# Mutating a nanobody against a DUF192 domain-containing protein

The nanobody covers a surface made mostly of loops on a DUF192 domain-containing protein from Bacillales. Aromatic and aliphatic side chains dominate this patch, with stretches of accessible backbone and a few charged residues among them. Every binding outcome here, like every structure, comes from prediction rather than measurement.

Target sequence: MPKLIRHQLQIKHANSFGKRLKGLLFYKEPITKEGLLIAPCNSVHMFFMRFPIDVVFLDQKNAVVKAIPNLKPWKMVAPVNGAYSALELPLGTIARNDIGEGDTIIL

Starting nanobody: QLQLVESGGGLVQAGGSMRLSCAASGSISDLQLGWHRQAPGKQRELVAAIRDTEIYLDDSVKGRFTISRDNTKNTVYLQMNSLKVEDTAVYYCARWYSRSLDTIYWGQGTQVTVSS

The predicted pose of the binder on its target:
């Protein structure tokens, strides 16, 4: 049964591209209490990221299309079919919330 | 849009050196820039990147390649020393400012051929 995922994170929405980029790329310490939703987005790269993160790709109804735990610096994810947005989360969020394909994320 | 033009490629003997240049049509001081390469039959790969003074070099080129930039000339350089046949590829200058792959802007590329 697909789940409705409720989280305790402050999710920032990337509606100003330059400002969103600066927020994550200059962090020297792993994020713990916040995430970033990038839309539209069906692929990501980790160039210049200083720590790994979890990435969840969502469709237009915020249903999980693909969940990628522990995406490490300098890696990238090719375009994900069906994805409308990418949700960047603290490392371990996917496991702690048991996030799987078909689940819906409350944003 | 900011244009990127690569130059400096060509044929070089193994063990030799070559410097690639990437001239931008505008300011690069706030940009993330780098060099990717694509060998025949392989996927394009990140070789080196620079953001302000922060530098990345792929493990395959550490100790042999150096990336630098001159903000007054809006130019990024890739100095390649101790070249190997496996460095043969088309080298692309690139810039990006988003986490999405589709926002990477690529130059047209310059061929580097290393002969034994």
């Amino acid at each position: 049964m697909p789940k409705l995922i409720r989280h305790q994170l402050q999710i920032k929405h990337a509606n100003s591209f330059g400002k969103r980029l600066k927020g994550l790329l200059f962090y020297k310490e792993p994020i713990t209490k916040e995430g970033l939703l990038i839309a539209p987005c069906n692929s990501v790269h980790m160039f210049f990221m200083r720590f790994p993160i979890d990435v969840v790709f969502l469709d237009q109804k915020n249903a999980v299309v693909k969940a990628i735990p522990n995406l490490k610096p300098w890696k990238m994810v090719a375009p994900v079919n069906g994805a409308y947005s990418a949700l960047e989360l603290p490392l371990g969020t996917i496991a702690r919330n048991d996030i799987g394909e078909g689940d819906t994320i409350i944003l | 849009q900011l244009q990127l033009v690569e130059s400096g490629g060509g044929l070089v003997q193994a063990g030799g050196s070559m410097r690639l240049s990437c001239a931008a049509s505008g300011s690069i001081s706030d940009l993330q820039l780098g060099w990717h390469r694509q060998a025949p039959g392989k996927q394009r790969e990140l070789v080196a990147a620079i953001r302000d003074t922060e530098i990345y070099l792929d493990d395959s080129v550490k100790g042999r390649f150096t990336i630098s930039r001159d903000n007054t000339k809006n130019t990024v350089y890739l100095q390649m020393n101790s070249l190997k046949v496996e460095d043969t590829a088309v080298y692309y200058c690139a810039r990006w400012y988003s986490r999405s792959l589709d926002t990477i802007y690529w130059g047209q590329g310059t061929q580097v051929t290393v002969s034994s």

In the starting model, the binder's Q32, A49, R51, E54 and W96 gather around target F48. Binder H36 and L46 meet target F47, binder Y56 rests on target W74, and CDR3 runs along target S43 to H45. Each variant is compared with the parent, the best design so far, and its mutations are carried forward only if it improves on that parent.

## Q32D + Y97G

Q32D + Y97G is predicted to be neutral, and the parent stays. In CDR1, D32 lies against target F48 as the glutamine does. In CDR3, position 97 only grazes target L21 with or without its ring, which suggests that the tyrosine contributes little. Binder L46 loses its contact with target W74 at no evident net cost.

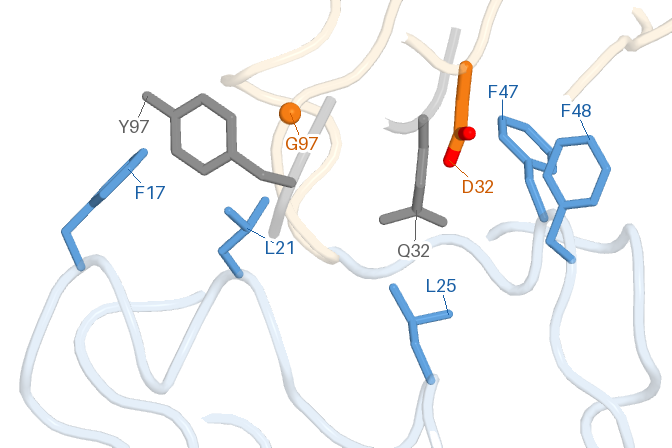
Q32D + Y97G, with old side chains in gray, new ones in orange, and target F17, L21, L25, F47 and F48 in blue. Only one of the repeated predictions is pictured each time, with dashes for its possible hydrogen bonds; the discussion ignores those that don't recur across predictions.

## Q32I + D102P

The pair Q32I + D102P is predicted to be deleterious and is dropped. In the parent, Q32 touches target F48 and CDR3 residue D102 brushes target S43. The variant cannot be placed reliably on the target. A branched side chain at 32 or a proline constraining CDR3 could be responsible, but the two are not separated.

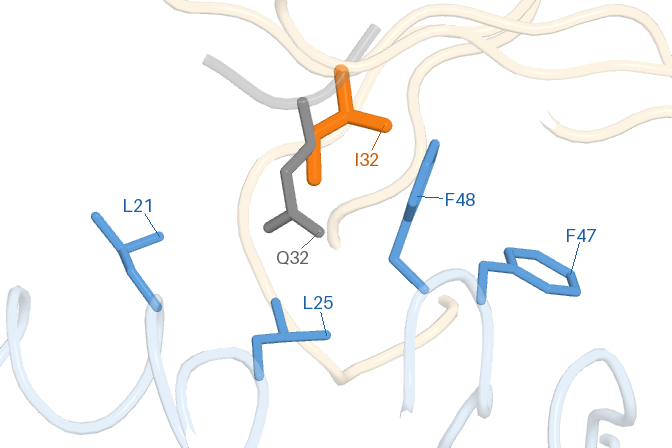
Q32I beside target L21, L25, F47 and F48.

## W96S

Prediction marks W96S as deleterious, so the tryptophan stays. This CDR3 residue spans target H45, F47 and F48, and with serine no dependable complex emerges. The broad indole ring probably ties together the aromatic center of the site, a distance that a small polar side chain cannot bridge.

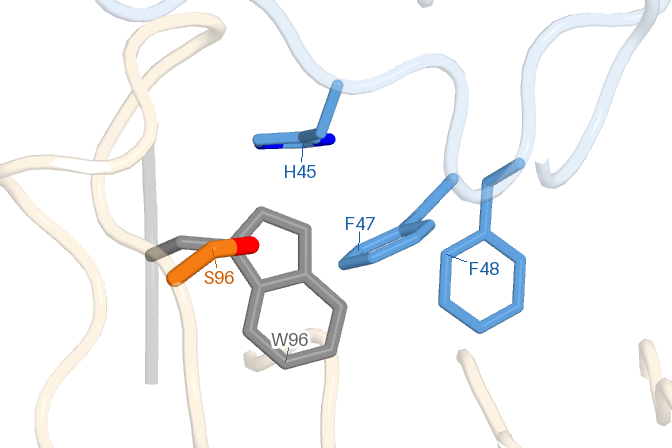
W96S with target H45, F47 and F48.

## Y97W + S98N

Together, Y97W + S98N are predicted to be neutral, and neither is kept. W97 reaches target F17, whereas the tyrosine only skims target L21. N98 leans on L21 and retains the backbone hydrogen bond to target H45. The extra contacts bring no apparent gain.

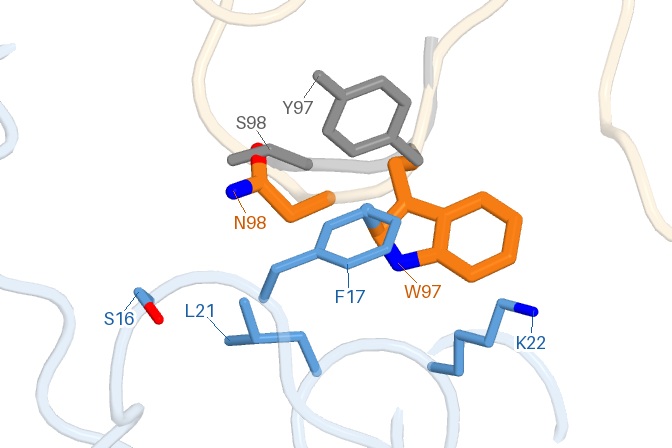
Y97W + S98N near target S16, F17, L21 and K22.

## R99Y

R99Y is predicted to make little difference, leaving the parent in place. The CDR3 arginine contacts target H45 and M49 and forms a salt bridge with target E88. Tyrosine instead meets target R20, L21, I38 and C41, keeping the backbone-to-backbone hydrogen bond with H45, while binder L101 loses touch with target V44. The new packing may roughly offset the lost interactions.

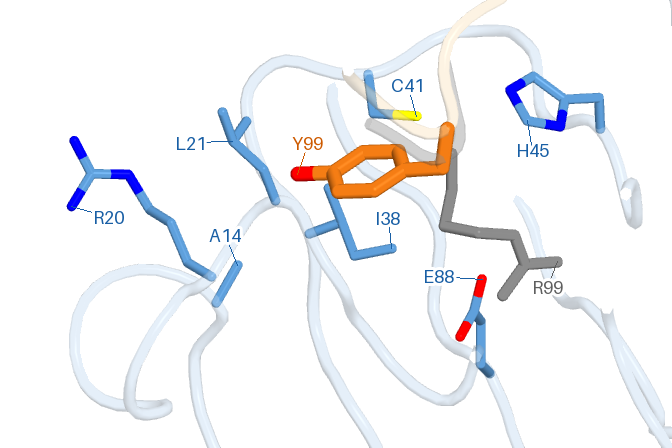
R99Y among target R20, L21, I38, C41, H45 and E88.

## Y56N

A deleterious effect is predicted for Y56N, which is discarded. The parent's CDR2 tyrosine lies against target W74, and the variant has no trustworthy binding geometry. Asparagine is shorter and has no ring, so lost aromatic packing is a plausible cause.

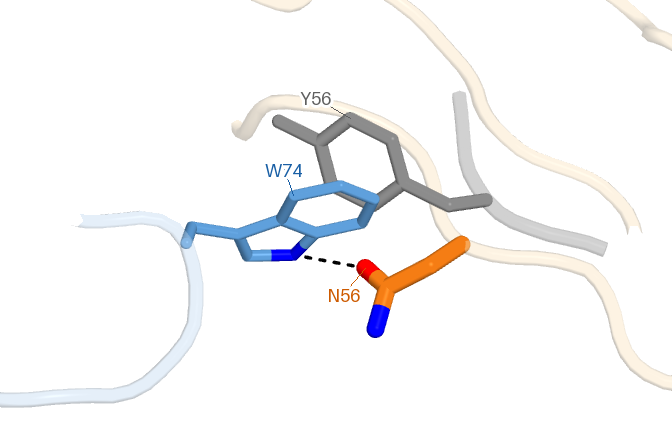
Y56N next to target W74.

## A49R

A49R is predicted to be deleterious, and alanine is retained. Its methyl group in CDR2 sits directly against target F48. With arginine, the model finds no convincing arrangement of the two proteins, perhaps because a long, charged side chain cannot fit beside that phenyl ring.

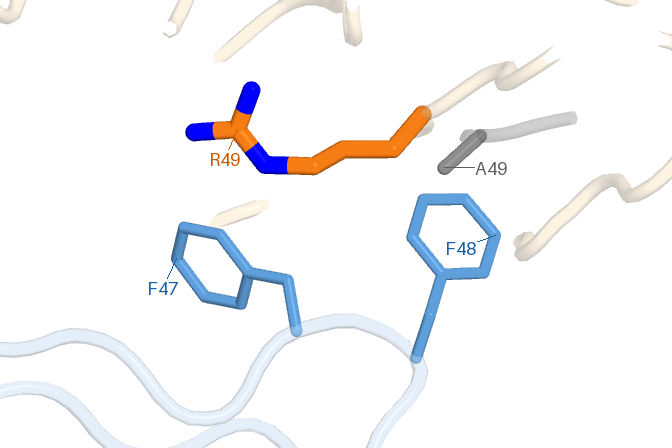
A49R facing target F47 and F48.

## Y97W

On its own, Y97W comes out as neutral in the prediction and is not adopted. Tryptophan turns a glancing contact with target L21 into packing against both F17 and L21. Along with the earlier glycine variant, this suggests that side-chain size at binder position 97 matters little.

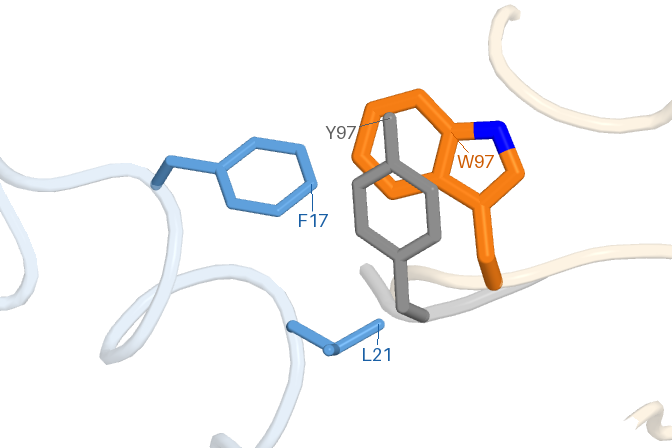
Y97W with target F17 and L21.

## Q32E + W96S

Combining Q32E + W96S is predicted to be deleterious, so the parent is unchanged. Both original residues touch target F48, and W96 also covers target H45 and F47. The variant's placement is too uncertain to read contacts from. Since W96S is unfavorable alone, it could account for the result, and the effect of Q32E remains unknown.

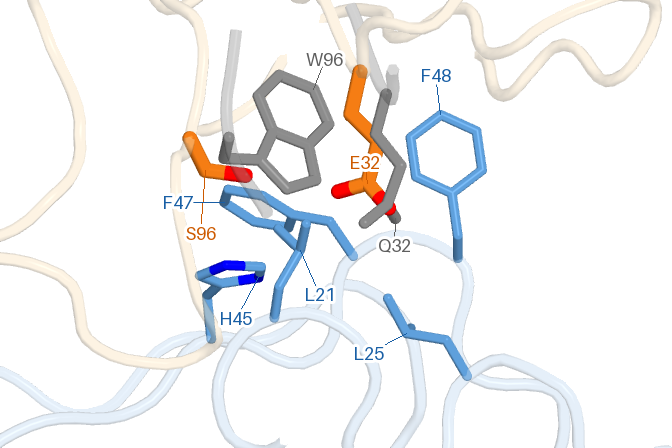
Q32E + W96S around target L21, L25, H45, F47 and F48.

## R99M

R99M is predicted to be strongly beneficial, and this variant becomes the parent. Methionine gives up the salt bridge with target E88 but still lies against that residue and target M49, and it adds target L24 and L25. The backbone-to-backbone hydrogen bond with target H45 survives. A flexible, nonpolar chain seems to suit this largely hydrophobic pocket better than a charged one, which is costly to bury.

Other parts of the binder adjust too. Q32 gains target F26, R51 hydrogen-bonds to the backbone of target F48, and the bond from L101 to target S43 now joins backbone to backbone.

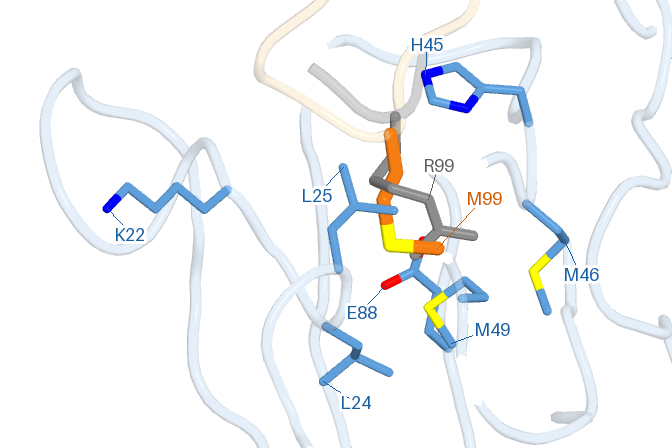
R99M among target L24, L25, H45, M49 and E88.

## Q32I + M99V

For Q32I + M99V, the prediction is strongly deleterious, and both are rejected. In the parent, Q32 contacts target F26 and F48, while M99 reaches target L24, L25, M49 and E88. No reliable complex is obtained for the variant. Valine may be too short for the pocket, but Q32I also appears in an earlier unfavorable pair, so neither can be singled out.

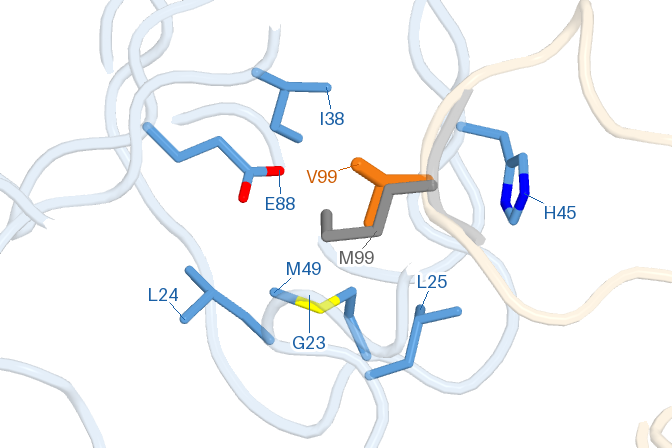
M99V with target L24, L25, I38, H45, M49 and E88.

## R51H + Y56F

The CDR2 pair R51H + Y56F is predicted to be strongly deleterious and is set aside. The parent's R51 hydrogen-bonds to the backbone of target L25 and F48 and rests against F26 and F48, despite the nearby positive charge of target R50. Binder Y56 meets target W74. The variant's binding mode is unresolved. Histidine probably lacks the reach for arginine's bonds, although losing the tyrosine hydroxyl may also matter.

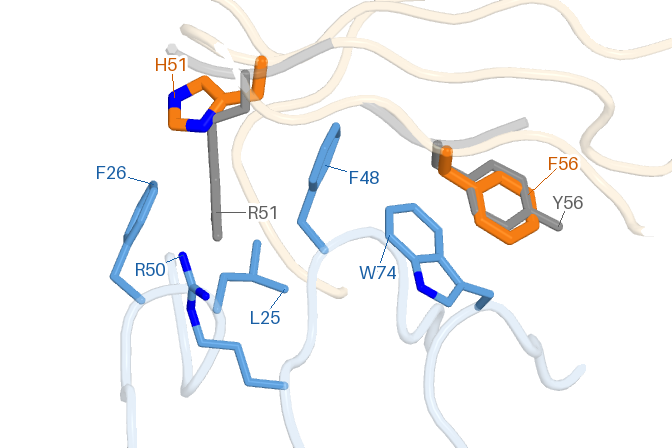
R51H + Y56F beside target L25, F26, F48, R50 and W74.

## M99F

A large deleterious effect is predicted for M99F, so methionine stays. Phenylalanine keeps the backbone bond to target H45 and the contacts with L25 and E88, but exchanges target L24 and M49 for G23, L36 and I38. Binder Q32 also loses target F26, and binder L101 loses its backbone pairing with target S43. The rigid ring appears to fit only by disturbing other parts of the interface.

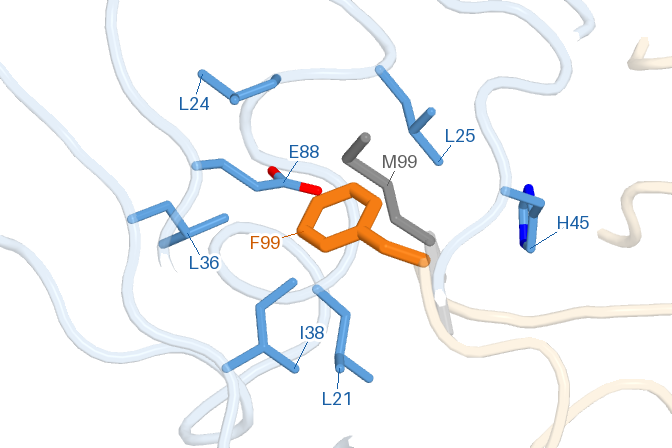
M99F among target L24, L25, L36, I38, H45 and E88.

## T53D

T53D is predicted to be neutral and is not carried forward. Neither threonine nor aspartate makes a persistent target contact from this CDR2 position, which probably explains why the added charge has little effect.

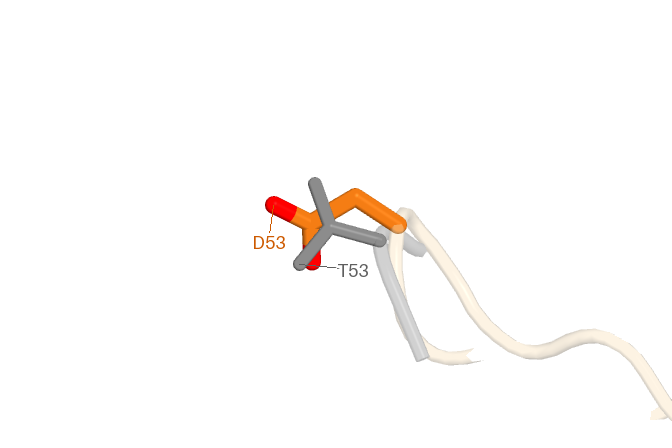
T53D, with no target residue near enough to be drawn.

## M99I

In the prediction, M99I is deleterious, and the parent stands. Isoleucine preserves the backbone bond to target H45 and still touches L25 and E88, but it contacts target I38 and V44 in place of L24 and M49. Hydrophobicity alone seems insufficient here, and methionine's unbranched reach may be what lets it span the pocket.

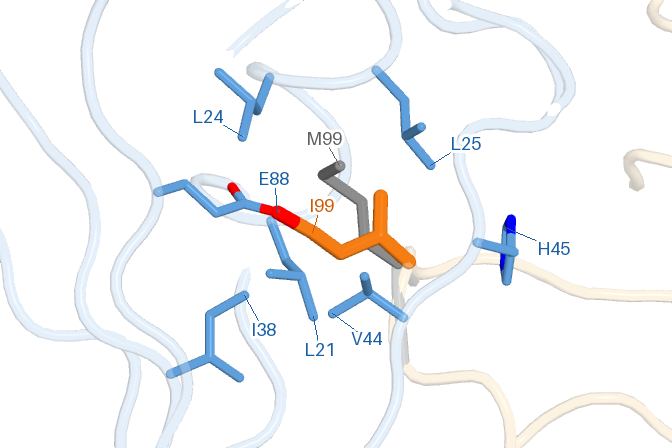
M99I with target L24, L25, I38, V44, H45 and E88.

## S100N + L101M

S100N + L101M is predicted to be beneficial, and both CDR3 mutations join R99M in the new parent. Whereas S100 only brushes target C41, S43 and H45, N100 hydrogen-bonds to the backbone of target P40 and settles against C41. M101 repeats leucine's contacts with target S43, V44, H45 and M76, including the backbone pairing with S43. Binder I104 loses contact with target F47. The new hydrogen bond is a plausible source of the gain, but neither mutation is tested alone.

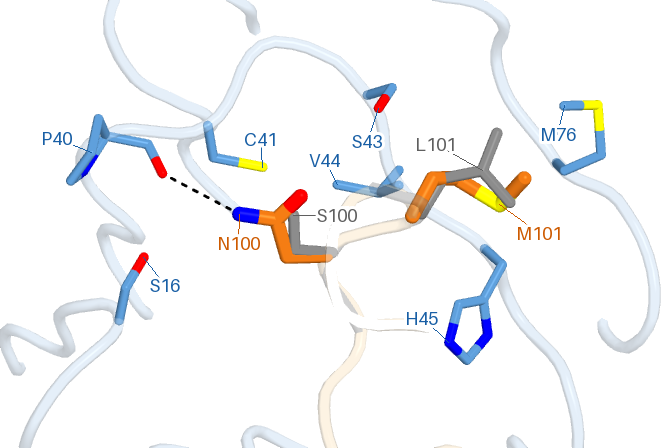
S100N + L101M along target P40, C41, S43, V44, H45 and M76.

## S98I + M101I

The combination S98I + M101I is predicted to be deleterious and is not kept. I98 retains serine's contact with target L21 and its backbone bond to target H45, and adds target R20. I101 has the same partners as methionine. Binder M99, however, loses target L24. Branched residues on either side may shift M99 in its pocket, though the contacts do not show which mutation is responsible.

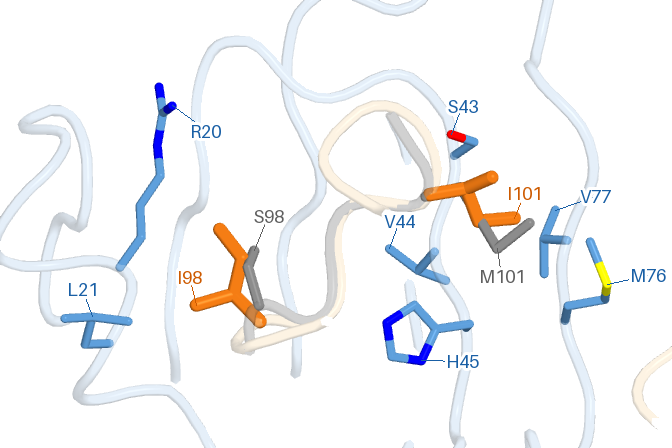
S98I + M101I near target R20, L21, S43, V44, H45 and M76.

## R99M + S100N + L101M

The best design overall carries R99M + S100N + L101M. Its predicted binding is far better than that of the starting nanobody, and its interface is modelled with confidence.

Final sequence: QLQLVESGGGLVQAGGSMRLSCAASGSISDLQLGWHRQAPGKQRELVAAIRDTEIYLDDSVKGRFTISRDNTKNTVYLQMNSLKVEDTAVYYCARWYSMNMDTIYWGQGTQVTVSS

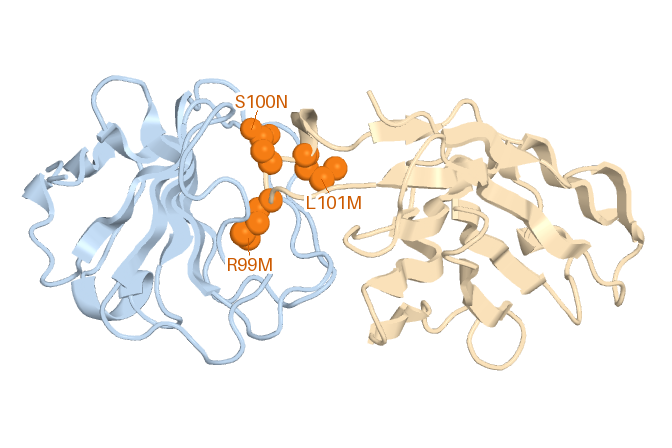
The whole final complex, with the target in pale blue, the binder in pale orange, and the side chains of R99M + S100N + L101M as orange spheres.

## What this target wants from a binder

The predictions favor close packing around target F47, F48 and W74, with a broad aromatic residue at binder position 96, a small one at 49 and a tyrosine at 56. Binder H36 and L46 add framework contacts, and E54 pairs with target R50, though these three are untested. Keeping Q32 and R51 is the cautious choice, since they are changed only in paired mutations, one of which tolerates aspartate at 32.

In CDR3, the models favor backbone pairing with target S43 and H45 and, most clearly, a flexible, unbranched, nonpolar side chain at 99 that reaches target L24, L25 and M49 together. Methionine there is preferred even to an arginine with a salt bridge. Asparagine at 100 and methionine at 101 are favored as a pair, while the changes tried at 53 and 97 offer little.

The predictions argue against small polar replacements for binder W96 or Y56, arginine at 49, a ring or a branched chain in place of M99, and isoleucines at 98 and 101 together.